Our target was the BrnT family toxin from Alphaproteobacteria, and the binder was an antibody Fv, with heavy-chain residues marked H:, light-chain residues marked L:, and each chain numbered sequentially.

Target sequence: MAFGDRIFEDDDHLLIPSIREVDGEERFKVVGIVEEKLFTGVFVWRGDLPRFISVRRSNKGEERTYRTAG
Starting design: VH: EVQLVQSGAEVKKPGASVKVSCKASGYNITNYFTYWVRQAPGQGLEWIGEIIYSLRKINFNEKFKSRATLTVDTSTSTAYLELSSLRSEDTAVYYCARLMFGTYWGQGTLVTVSS VL: DIQMTQSPSSLSASVGDRVTITCKASQNVYSLLAWFQQKPGKAPKGLIYSASTLQSGVPSRFSGSGSGTDFTLTISSLQPEDFATYYCQQGDYRPFTFGQGTKVEIK

Predicted starting complex, target first:
């Protein structure tokens, strides 16, 4: 299982709609806790499965959005 | 535990509409595709469409696009399929499902269309 | 639409047999192929996704292989609870489509 897939295992993960396209593909973010730390995965859909472009620690804005989402 | 619980069986006349509910528990329904699939008696499975609420995406099988409506009520964690202008060929068991990261199916809802 | 053709349509087998079911897509679906089991009166149950990934809680006697257009589900040693109908589904191109099913019956 890719590390990004583990972000979806957070029952409270947050999906963020794409704000830009790169290489003609719409991009999305998933924000969630993995091993007690907040991560953001950037992905594109392949069918209905995520294919991750990058996975990184969440920035402060993403953290704020995650904590106020509900 | 992830569960999908559907509304009960329906009997409808041709030309009517039906609205099938699918209540999700154990996960945030808005963050996953909810799939709708049907199975006519003695037949295989047919994909109707899907919705992922948080991303405002709805995709339909073109066969159903003019008659089907997919919605989610976030306050009750419930997805809905509404199918209008029913015909006898619409008699089937209708399933909701989540196929992302594990497969979770509702128990099915029999819709019978007869005069 | 992508046509999914399963072979055989039905088969008879005994407990302990190795069972092989194939699924052919009318065009490349890469590895976006799932396998489901369905018993009469029950909802489908997922077995395999992404062509070869075993779902959690599914016995290791089930395996999937293939990519592109040709896919195989194998049951290495058939058990009494495995008598069911099996479906493949492509998840690459909408509308997502299913094979016609393969009924596995007791011999």
């Amino acid at each position: 299982m890719a590390f990004g897939d583990r972000i979806f295992e957070d029952d409270d993960h947050l999906l963020i709609p794409s704000i830009r396209e790169v290489d003609g593909e719409e991009r999305f973010k998933v924000v969630g806790i993995v091993e007690e730390k907040l991560f953001t995965g950037v992905f594109v859909w392949r069918g209905d499965l995520p294919r991750f472009i990058s996975v990184r620690r969440s920035n402060k804005g993403e953290e704020r959005t995650y904590r106020t989402a509900g | 535990e992830v569960q999908l619980v559907q509304s009960g069986a329906e009997v409808k006349k041709p030309g009517a509409s039906v609205k099938v509910s699918c209540k999700a528990s154990g996960y945030n329904i808005t963050n996953y595709f909810t799939y709708w699939v049907r199975q006519a008696p003695g037949q295989g499975l047919e994909w109707i469409g899907e919705i992922i609420y948080s991303l405002r995406k709805i995709n339909f099988n073109e066969k159903f696009k003019s008659r089907a409506t997919l919605t989610v009520d976030t306050s009750t964690s419930t997805a809905y399929l509404e199918l209008s202008s029913l015909r006898s060929e619409d008699t089937a068991v209708y399933y909701c499902a989540r196929l992302m990261f594990g497969t979770y199916w509702g128990q099915g809802t029999l819709v019978t269309v007869s005069s | 639409d992508i046509q999914m053709t399963q072979s055989p349509s039905s088969l008879s087998a005994s407990v302990g047999d190795r069972v092989t079911i194939t699924c052919k897509a009318s065009q490349n679906v890469y590895s976006l192929l799932a396998w489901f089991q369905q018993k009469p009166g029950k909802a489908p149950k997922g077995l395999i996704y992404s062509a070869s990934t075993l779902q959690s809680g599914v016995p290791s006697r089930f395996s999937g292989s293939g990519s592109g257009t040709d896919f195989t589900l194998t049951i290495s040693s058939l058990q009494p609870e495995d008598f069911a109908t099996y479906y493949c589904q492509q998840g690459d191109y909408r509308p997502f489509t299913f094979g016609q099913g393969t009924k596995v019956e007791i011999k």

Structures and binding effects alike were computed, not measured in the laboratory.

The first mutant carried H:K57->Y + L:L32->N, and its predicted binding was improved, so it became the baseline. H:K57, in CDR-H2, had formed a salt bridge with target E26. Y57 gave that up and packed against target F28 and W45 instead. L:L32, in CDR-L1, had sat on target R46 and L49; N32 kept L49 and added a hydrogen bond to target D48. A likely reason is that an aromatic ring suited the aromatic pair and a polar side chain suited the aspartate, but the two mutations came together and can't be credited separately.

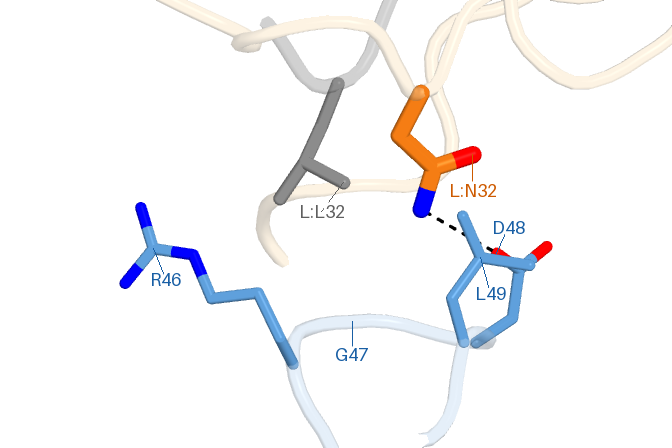
Close-up of L:L32->N beside target R46, G47, D48 and L49, with the old side chain in gray, the new one in orange and the target's residues in blue. Only one of the repeated predictions is pictured each time, with dashes for its possible hydrogen bonds; the discussion ignores those that don't recur across predictions.

From that baseline came H:Y35->F + H:L55->R. Predicted binding was sharply reduced, and the baseline stayed. H:Y35, in CDR-H1, had hydrogen-bonded to target D48, which phenylalanine can't do because it lacks the hydroxyl. H:L55, in CDR-H2, had been buried among target L15, I16, P17, F28 and W45, a largely greasy patch where an arginine's charge would probably be poorly placed. The mutant had no reliable modelled pose, so we couldn't read its new contacts, or say which mutation did more harm.

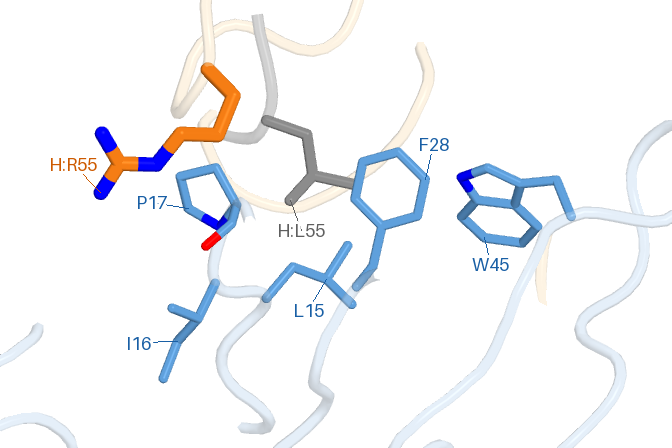
Close-up of H:L55->R, laid onto the earlier design's pose, with target L15, I16, P17, F28 and W45.

Next, a single mutation went back to the first light-chain loop: L:N32->A. Here predicted binding was reduced, and the baseline didn't change. The asparagine had hydrogen-bonded to target D48 and packed on target L49. The alanine held no steady contact with the target at all, and a backbone hydrogen bond from H:N31 to target H13 disappeared too. Alanine is small and has no polar group to offer an aspartate, which probably accounts for much of the loss.

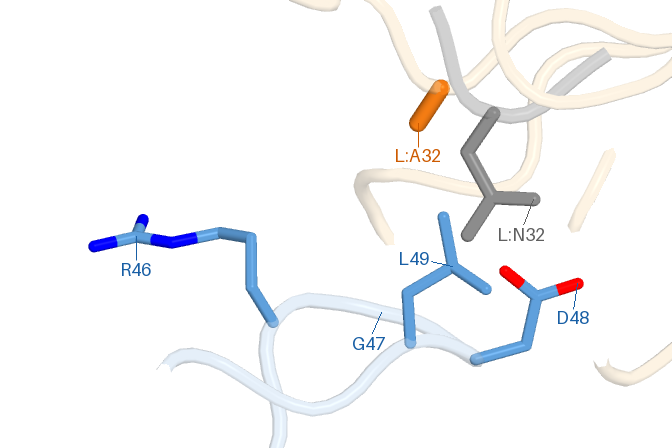
Close-up of L:N32->A beside target R46, G47, D48 and L49.

L:G91->S was tested by itself, in CDR-L3. Predicted binding was reduced, so the mutation was dropped. On paper this one looked fine: the glycine's backbone-to-backbone hydrogen bond with target D48 survived, and the serine side chain added another to the same aspartate. Meanwhile L:N32 let go of D48 and hydrogen-bonded to the backbone of target R46. Perhaps the new side chain disturbed its neighbour, but the contacts alone don't settle it.

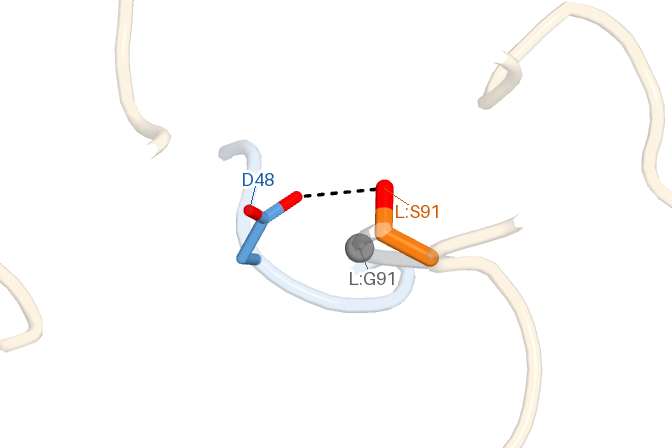
Close-up of L:G91->S beside target D48.

The following mutant changed H:N31->T in CDR-H1, and predicted binding was sharply reduced. The baseline therefore kept its asparagine. That residue had been busy: its backbone hydrogen-bonded to target H13, its side chain hydrogen-bonded to the backbones of target H13 and L15, and it packed on both residues. The threonine kept only H13, through packing and a side-chain hydrogen bond, and lost L15 entirely. Threonine has no amide group, so it probably couldn't replace asparagine's polar contacts along this strand.

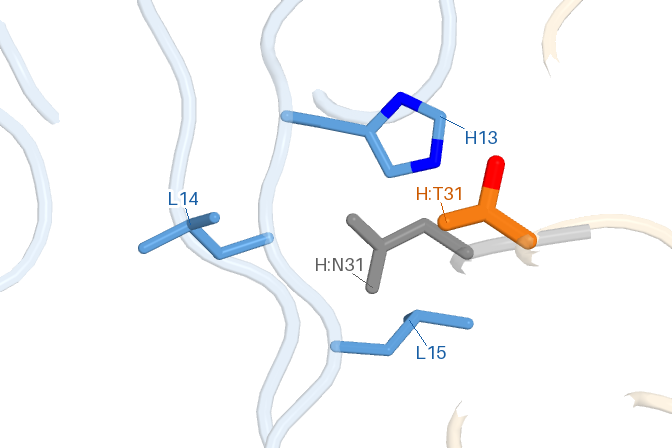
Close-up of H:N31->T beside target H13, L14 and L15.

Then the serine came back with a partner, as H:F33->I + L:G91->S. Predicted binding was reduced, and neither mutation was kept. H:F33, in CDR-H1, had packed on target W45 and D48, and the isoleucine touched the same two residues. S91 again kept the backbone hydrogen bond to target D48 and added side-chain contact with it, while L:N32 again switched from D48 to the backbone of R46. Since L:G91->S had already reduced predicted binding alone, it may explain the result, and the isoleucine's own effect stayed unknown.

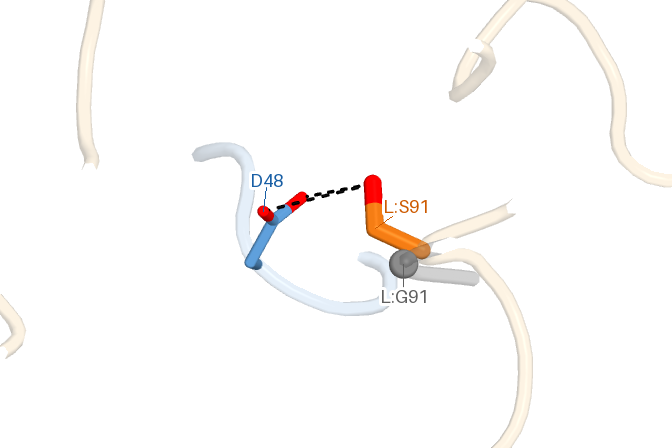
Close-up of L:G91->S, from the mutant that also carried H:F33->I, beside target D48.

The same heavy-chain position was changed again, this time alone: H:F33->R. Predicted binding was improved, and this mutant became the new baseline. The arginine still packed on target W45 and D48, just as the phenylalanine had. Some contacts were actually lost, namely H:N31 packing on target L15 and L:R94 packing on target G47. The plausible gain is charge: arginine is positive, and it now lay against a negative aspartate, while its long side chain could still cover the tryptophan.

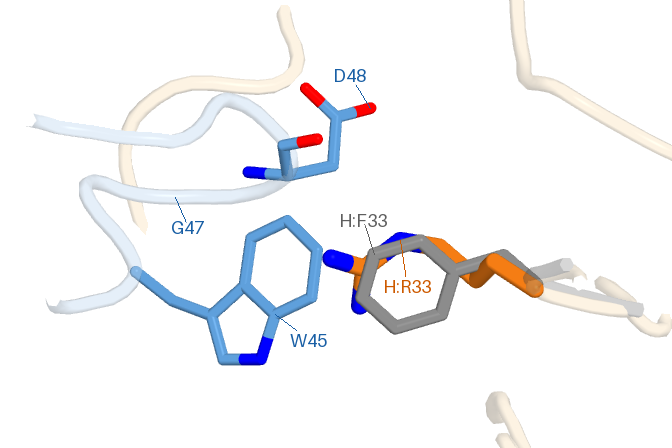
Close-up of H:F33->R beside target W45, G47 and D48.

A positive charge was also placed in the light chain, with L:G91->K. This time predicted binding was sharply reduced, and the baseline held. The glycine had met target D48 through its backbone alone. With lysine there, the model gave no pose we could trust, so the fate of that hydrogen bond is unknown. The opposite charge near D48 evidently wasn't enough; a long side chain was probably too bulky where there had been none.

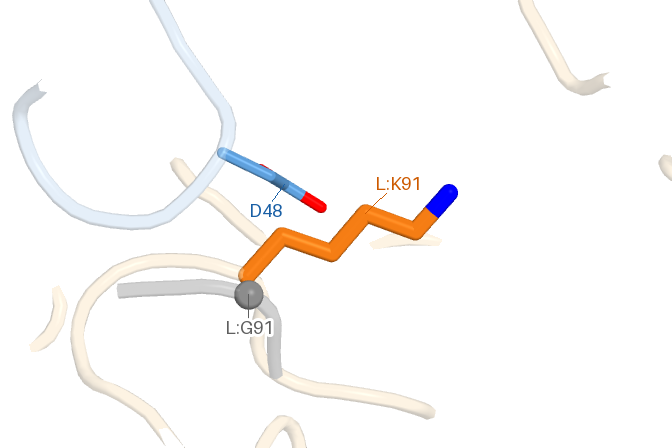
Close-up of L:G91->K, laid onto the earlier design's pose, with target D48.

L:Y30->L + L:R94->I came next, and predicted binding was sharply reduced, so both were discarded. L:Y30, in CDR-L1, had made no steady contact with the target. L:R94, in CDR-L3, had used its side chain to hydrogen-bond to the backbone of target G47, and isoleucine has no polar group to do that. This points towards R94 as the costlier change, but only as a guess: the mutations weren't separated, and the modelled pose was unreliable.

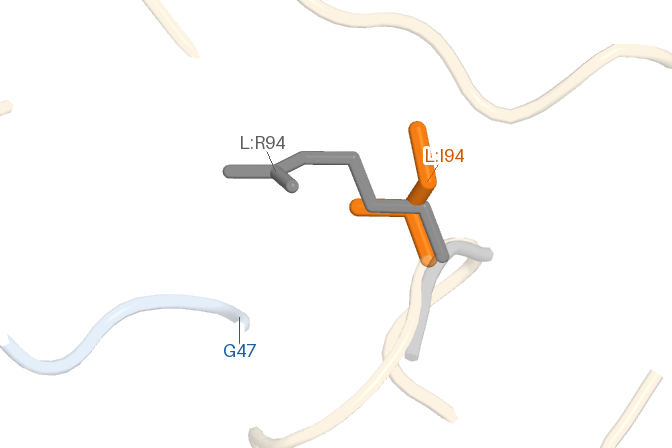
Close-up of L:R94->I, laid onto the earlier design's pose, with target G47.

Another pair was H:L55->V + L:G91->Y. Predicted binding was sharply reduced, and the baseline remained. H:L55 had filled the patch formed by target L15, I16, P17, F28 and W45. Valine is also hydrophobic, but smaller, so it may have filled that patch less well. At the other site, tyrosine put a large ring where glycine had offered target D48 only its backbone. The prediction placed neither new residue with confidence, and we couldn't divide the blame.

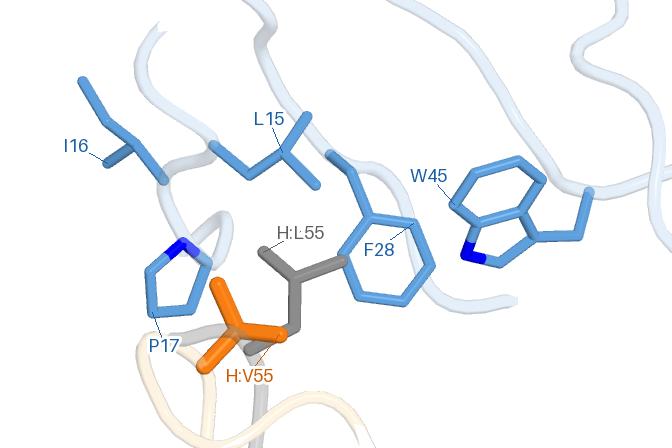
Close-up of H:L55->V, laid onto the earlier design's pose, with target L15, I16, P17, F28 and W45.

H:R33->N + H:Y35->F altered two neighbours in CDR-H1. Predicted binding was sharply reduced, and the baseline kept its arginine and tyrosine. R33 had packed on target W45 and D48; N33 only grazed D48. Y35 had hydrogen-bonded to D48; F35 merely brushed against it. H:N31 also lost its packing on target L14 and its hydrogen bond to the backbone of L15, and H:L55 came away from target P17. A shorter, uncharged residue and a missing hydroxyl would both be expected to weaken the hold on D48, in shares we can't assign.

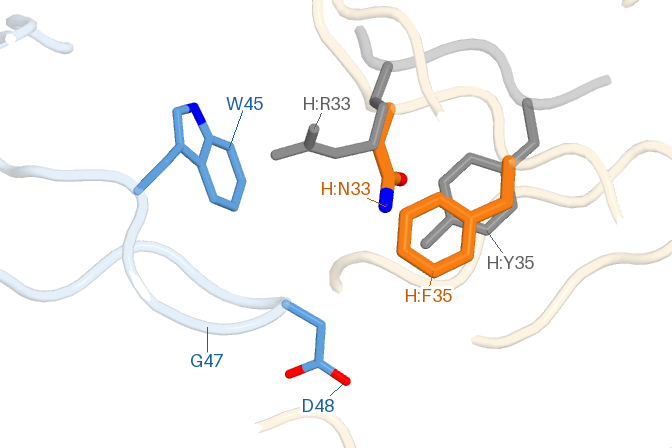
Close-up of H:R33->N and H:Y35->F beside target W45, G47 and D48.

H:L55->G then tested the CDR-H2 leucine alone. Predicted binding was sharply reduced, and the leucine stayed in the baseline. It had been packing on target L15, I16, P17, F28 and W45, whereas glycine has no side chain to put there. That missing hydrophobic bulk is the simplest explanation, although the mutant's pose wasn't confident enough to show what took its place.

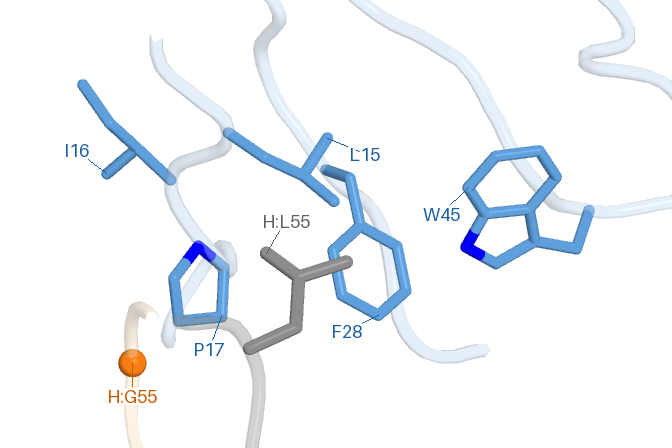
Close-up of H:L55->G beside target L15, I16, P17, F28 and W45.

The next mutant joined the two chains' third loops, with H:L99->R + L:D92->E. Predicted binding was greatly improved, and both mutations entered the baseline. H:L99, in CDR-H3, had made only glancing contact with target D48; R99 packed on it and formed a salt bridge. L:D92, in CDR-L3, had scarcely met target G47; E92 made a backbone-to-backbone hydrogen bond with it. H:F101 also gained packing on target L49. The new pairing of opposite charges at D48 is an attractive explanation, but the mutations weren't tested apart.

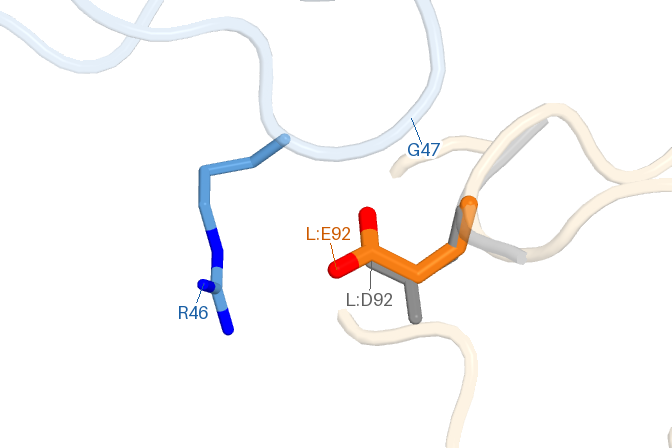
Close-up of L:D92->E beside target R46 and G47.

Back in CDR-H2, the mutant was H:S54->R + H:Y57->F, and predicted binding was essentially unchanged. The baseline wasn't replaced. S54 had hydrogen-bonded through its side chain to the backbone of target L15; R54 packed on L15 instead. F57 sat on target F28 and W45 just as Y57 had, which suggests that the aromatic ring mattered there more than the hydroxyl. Small opposing effects could still be hidden in the pair.

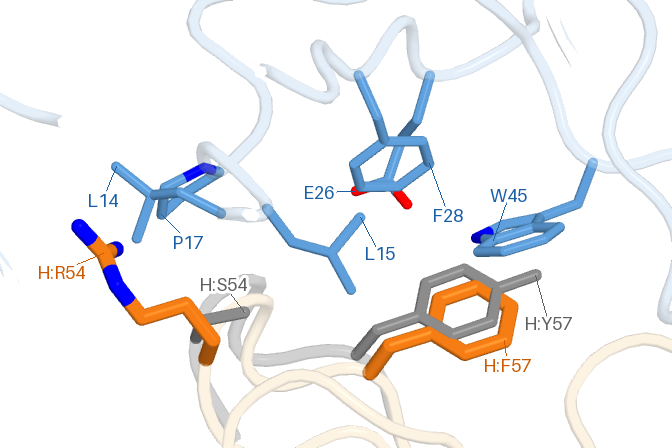
Close-up of H:Y57->F and H:S54->R beside target L14, L15, P17, E26, F28 and W45.

H:F101->L + L:N32->A followed. Predicted binding was sharply reduced, and the baseline stood. H:F101, in CDR-H3, had packed on target D5, F8, L49 and P50; the leucine kept only D5 and P50. A32 merely skimmed target L49 and, as before, lost the hydrogen bond to D48. The whole pose shifted as well, and H:S54 lost its hydrogen bond to the backbone of L15. L:N32->A had been harmful alone in an earlier baseline, so F101's share is uncertain, though leucine does lack the broad aromatic face.

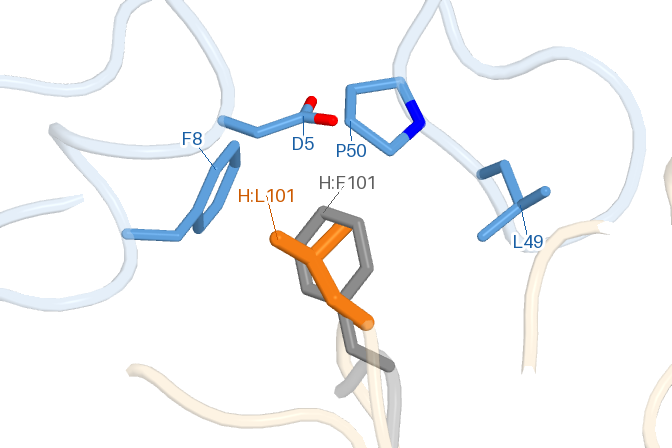
Close-up of H:F101->L beside target D5, F8, L49 and P50.

L:E92->L returned to the third light-chain loop. Predicted binding was sharply reduced, and the glutamate was retained. E92 had hydrogen-bonded to target G47 backbone to backbone, a contact that doesn't directly depend on the side chain. Swapping a charged residue for a greasy one may have upset the loop, but with no dependable pose for the leucine, the contacts don't explain the drop.

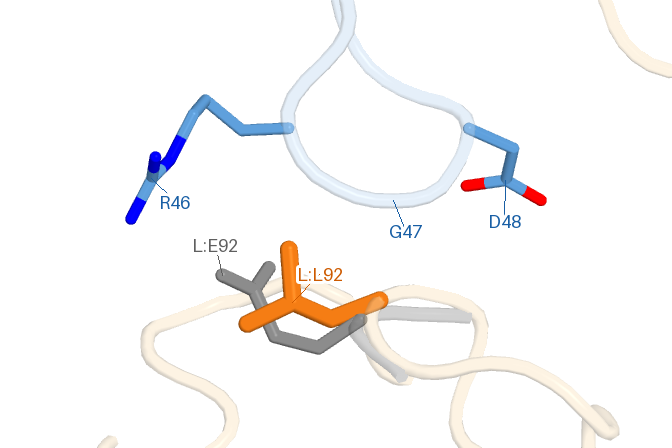
Close-up of L:E92->L, laid onto the earlier design's pose, with target R46, G47 and D48.

That left the baseline from H:L99->R + L:D92->E as the best design overall, with predicted binding greatly improved over the start. It carried H:F33->R, H:K57->Y, H:L99->R, L:L32->N and L:D92->E.

Final design: VH: EVQLVQSGAEVKKPGASVKVSCKASGYNITNYRTYWVRQAPGQGLEWIGEIIYSLRYINFNEKFKSRATLTVDTSTSTAYLELSSLRSEDTAVYYCARRMFGTYWGQGTLVTVSS VL: DIQMTQSPSSLSASVGDRVTITCKASQNVYSNLAWFQQKPGKAPKGLIYSASTLQSGVPSRFSGSGSGTDFTLTISSLQPEDFATYYCQQGEYRPFTFGQGTKVEIK

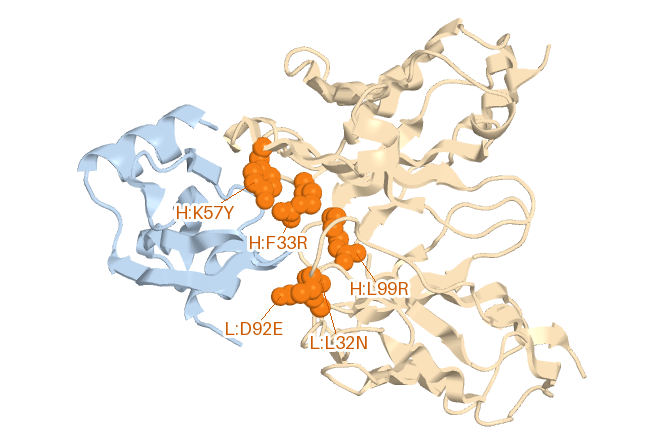
The whole final complex, with the target in pale blue, the binder in pale orange, and the side chains that differ from the start shown as orange spheres.

So what does this target want from a binder? The predictions favored surrounding target D48 with polar and positive groups. Arginine at H:33 beat phenylalanine in a direct test, and asparagine at L:32 beat alanine. Arginine at H:99 looked promising too, though it arrived with L:D92->E. H:Y35 is best kept, since both mutants that lost its hydroxyl did badly, each with another mutation present.

Against target L15, I16, P17, F28 and W45, the predictions favored a large hydrophobic side chain: leucine at H:55, where glycine alone failed and valine and arginine failed in pairs. An aromatic residue at H:57 suited F28 and W45. Phenylalanine at H:101 is worth keeping beside target D5, F8, L49 and P50, with some doubt about its separate role.

Asparagine at H:31 should stay for its polar contacts with target H13 and L15. In the light chain, the predictions favored glycine at L:91, glutamate over leucine at L:92 and, less certainly, arginine at L:94. What to avoid is side-chain bulk at L:91, even when it carries a positive charge, along with lost volume at H:55 and lost polar groups around D48.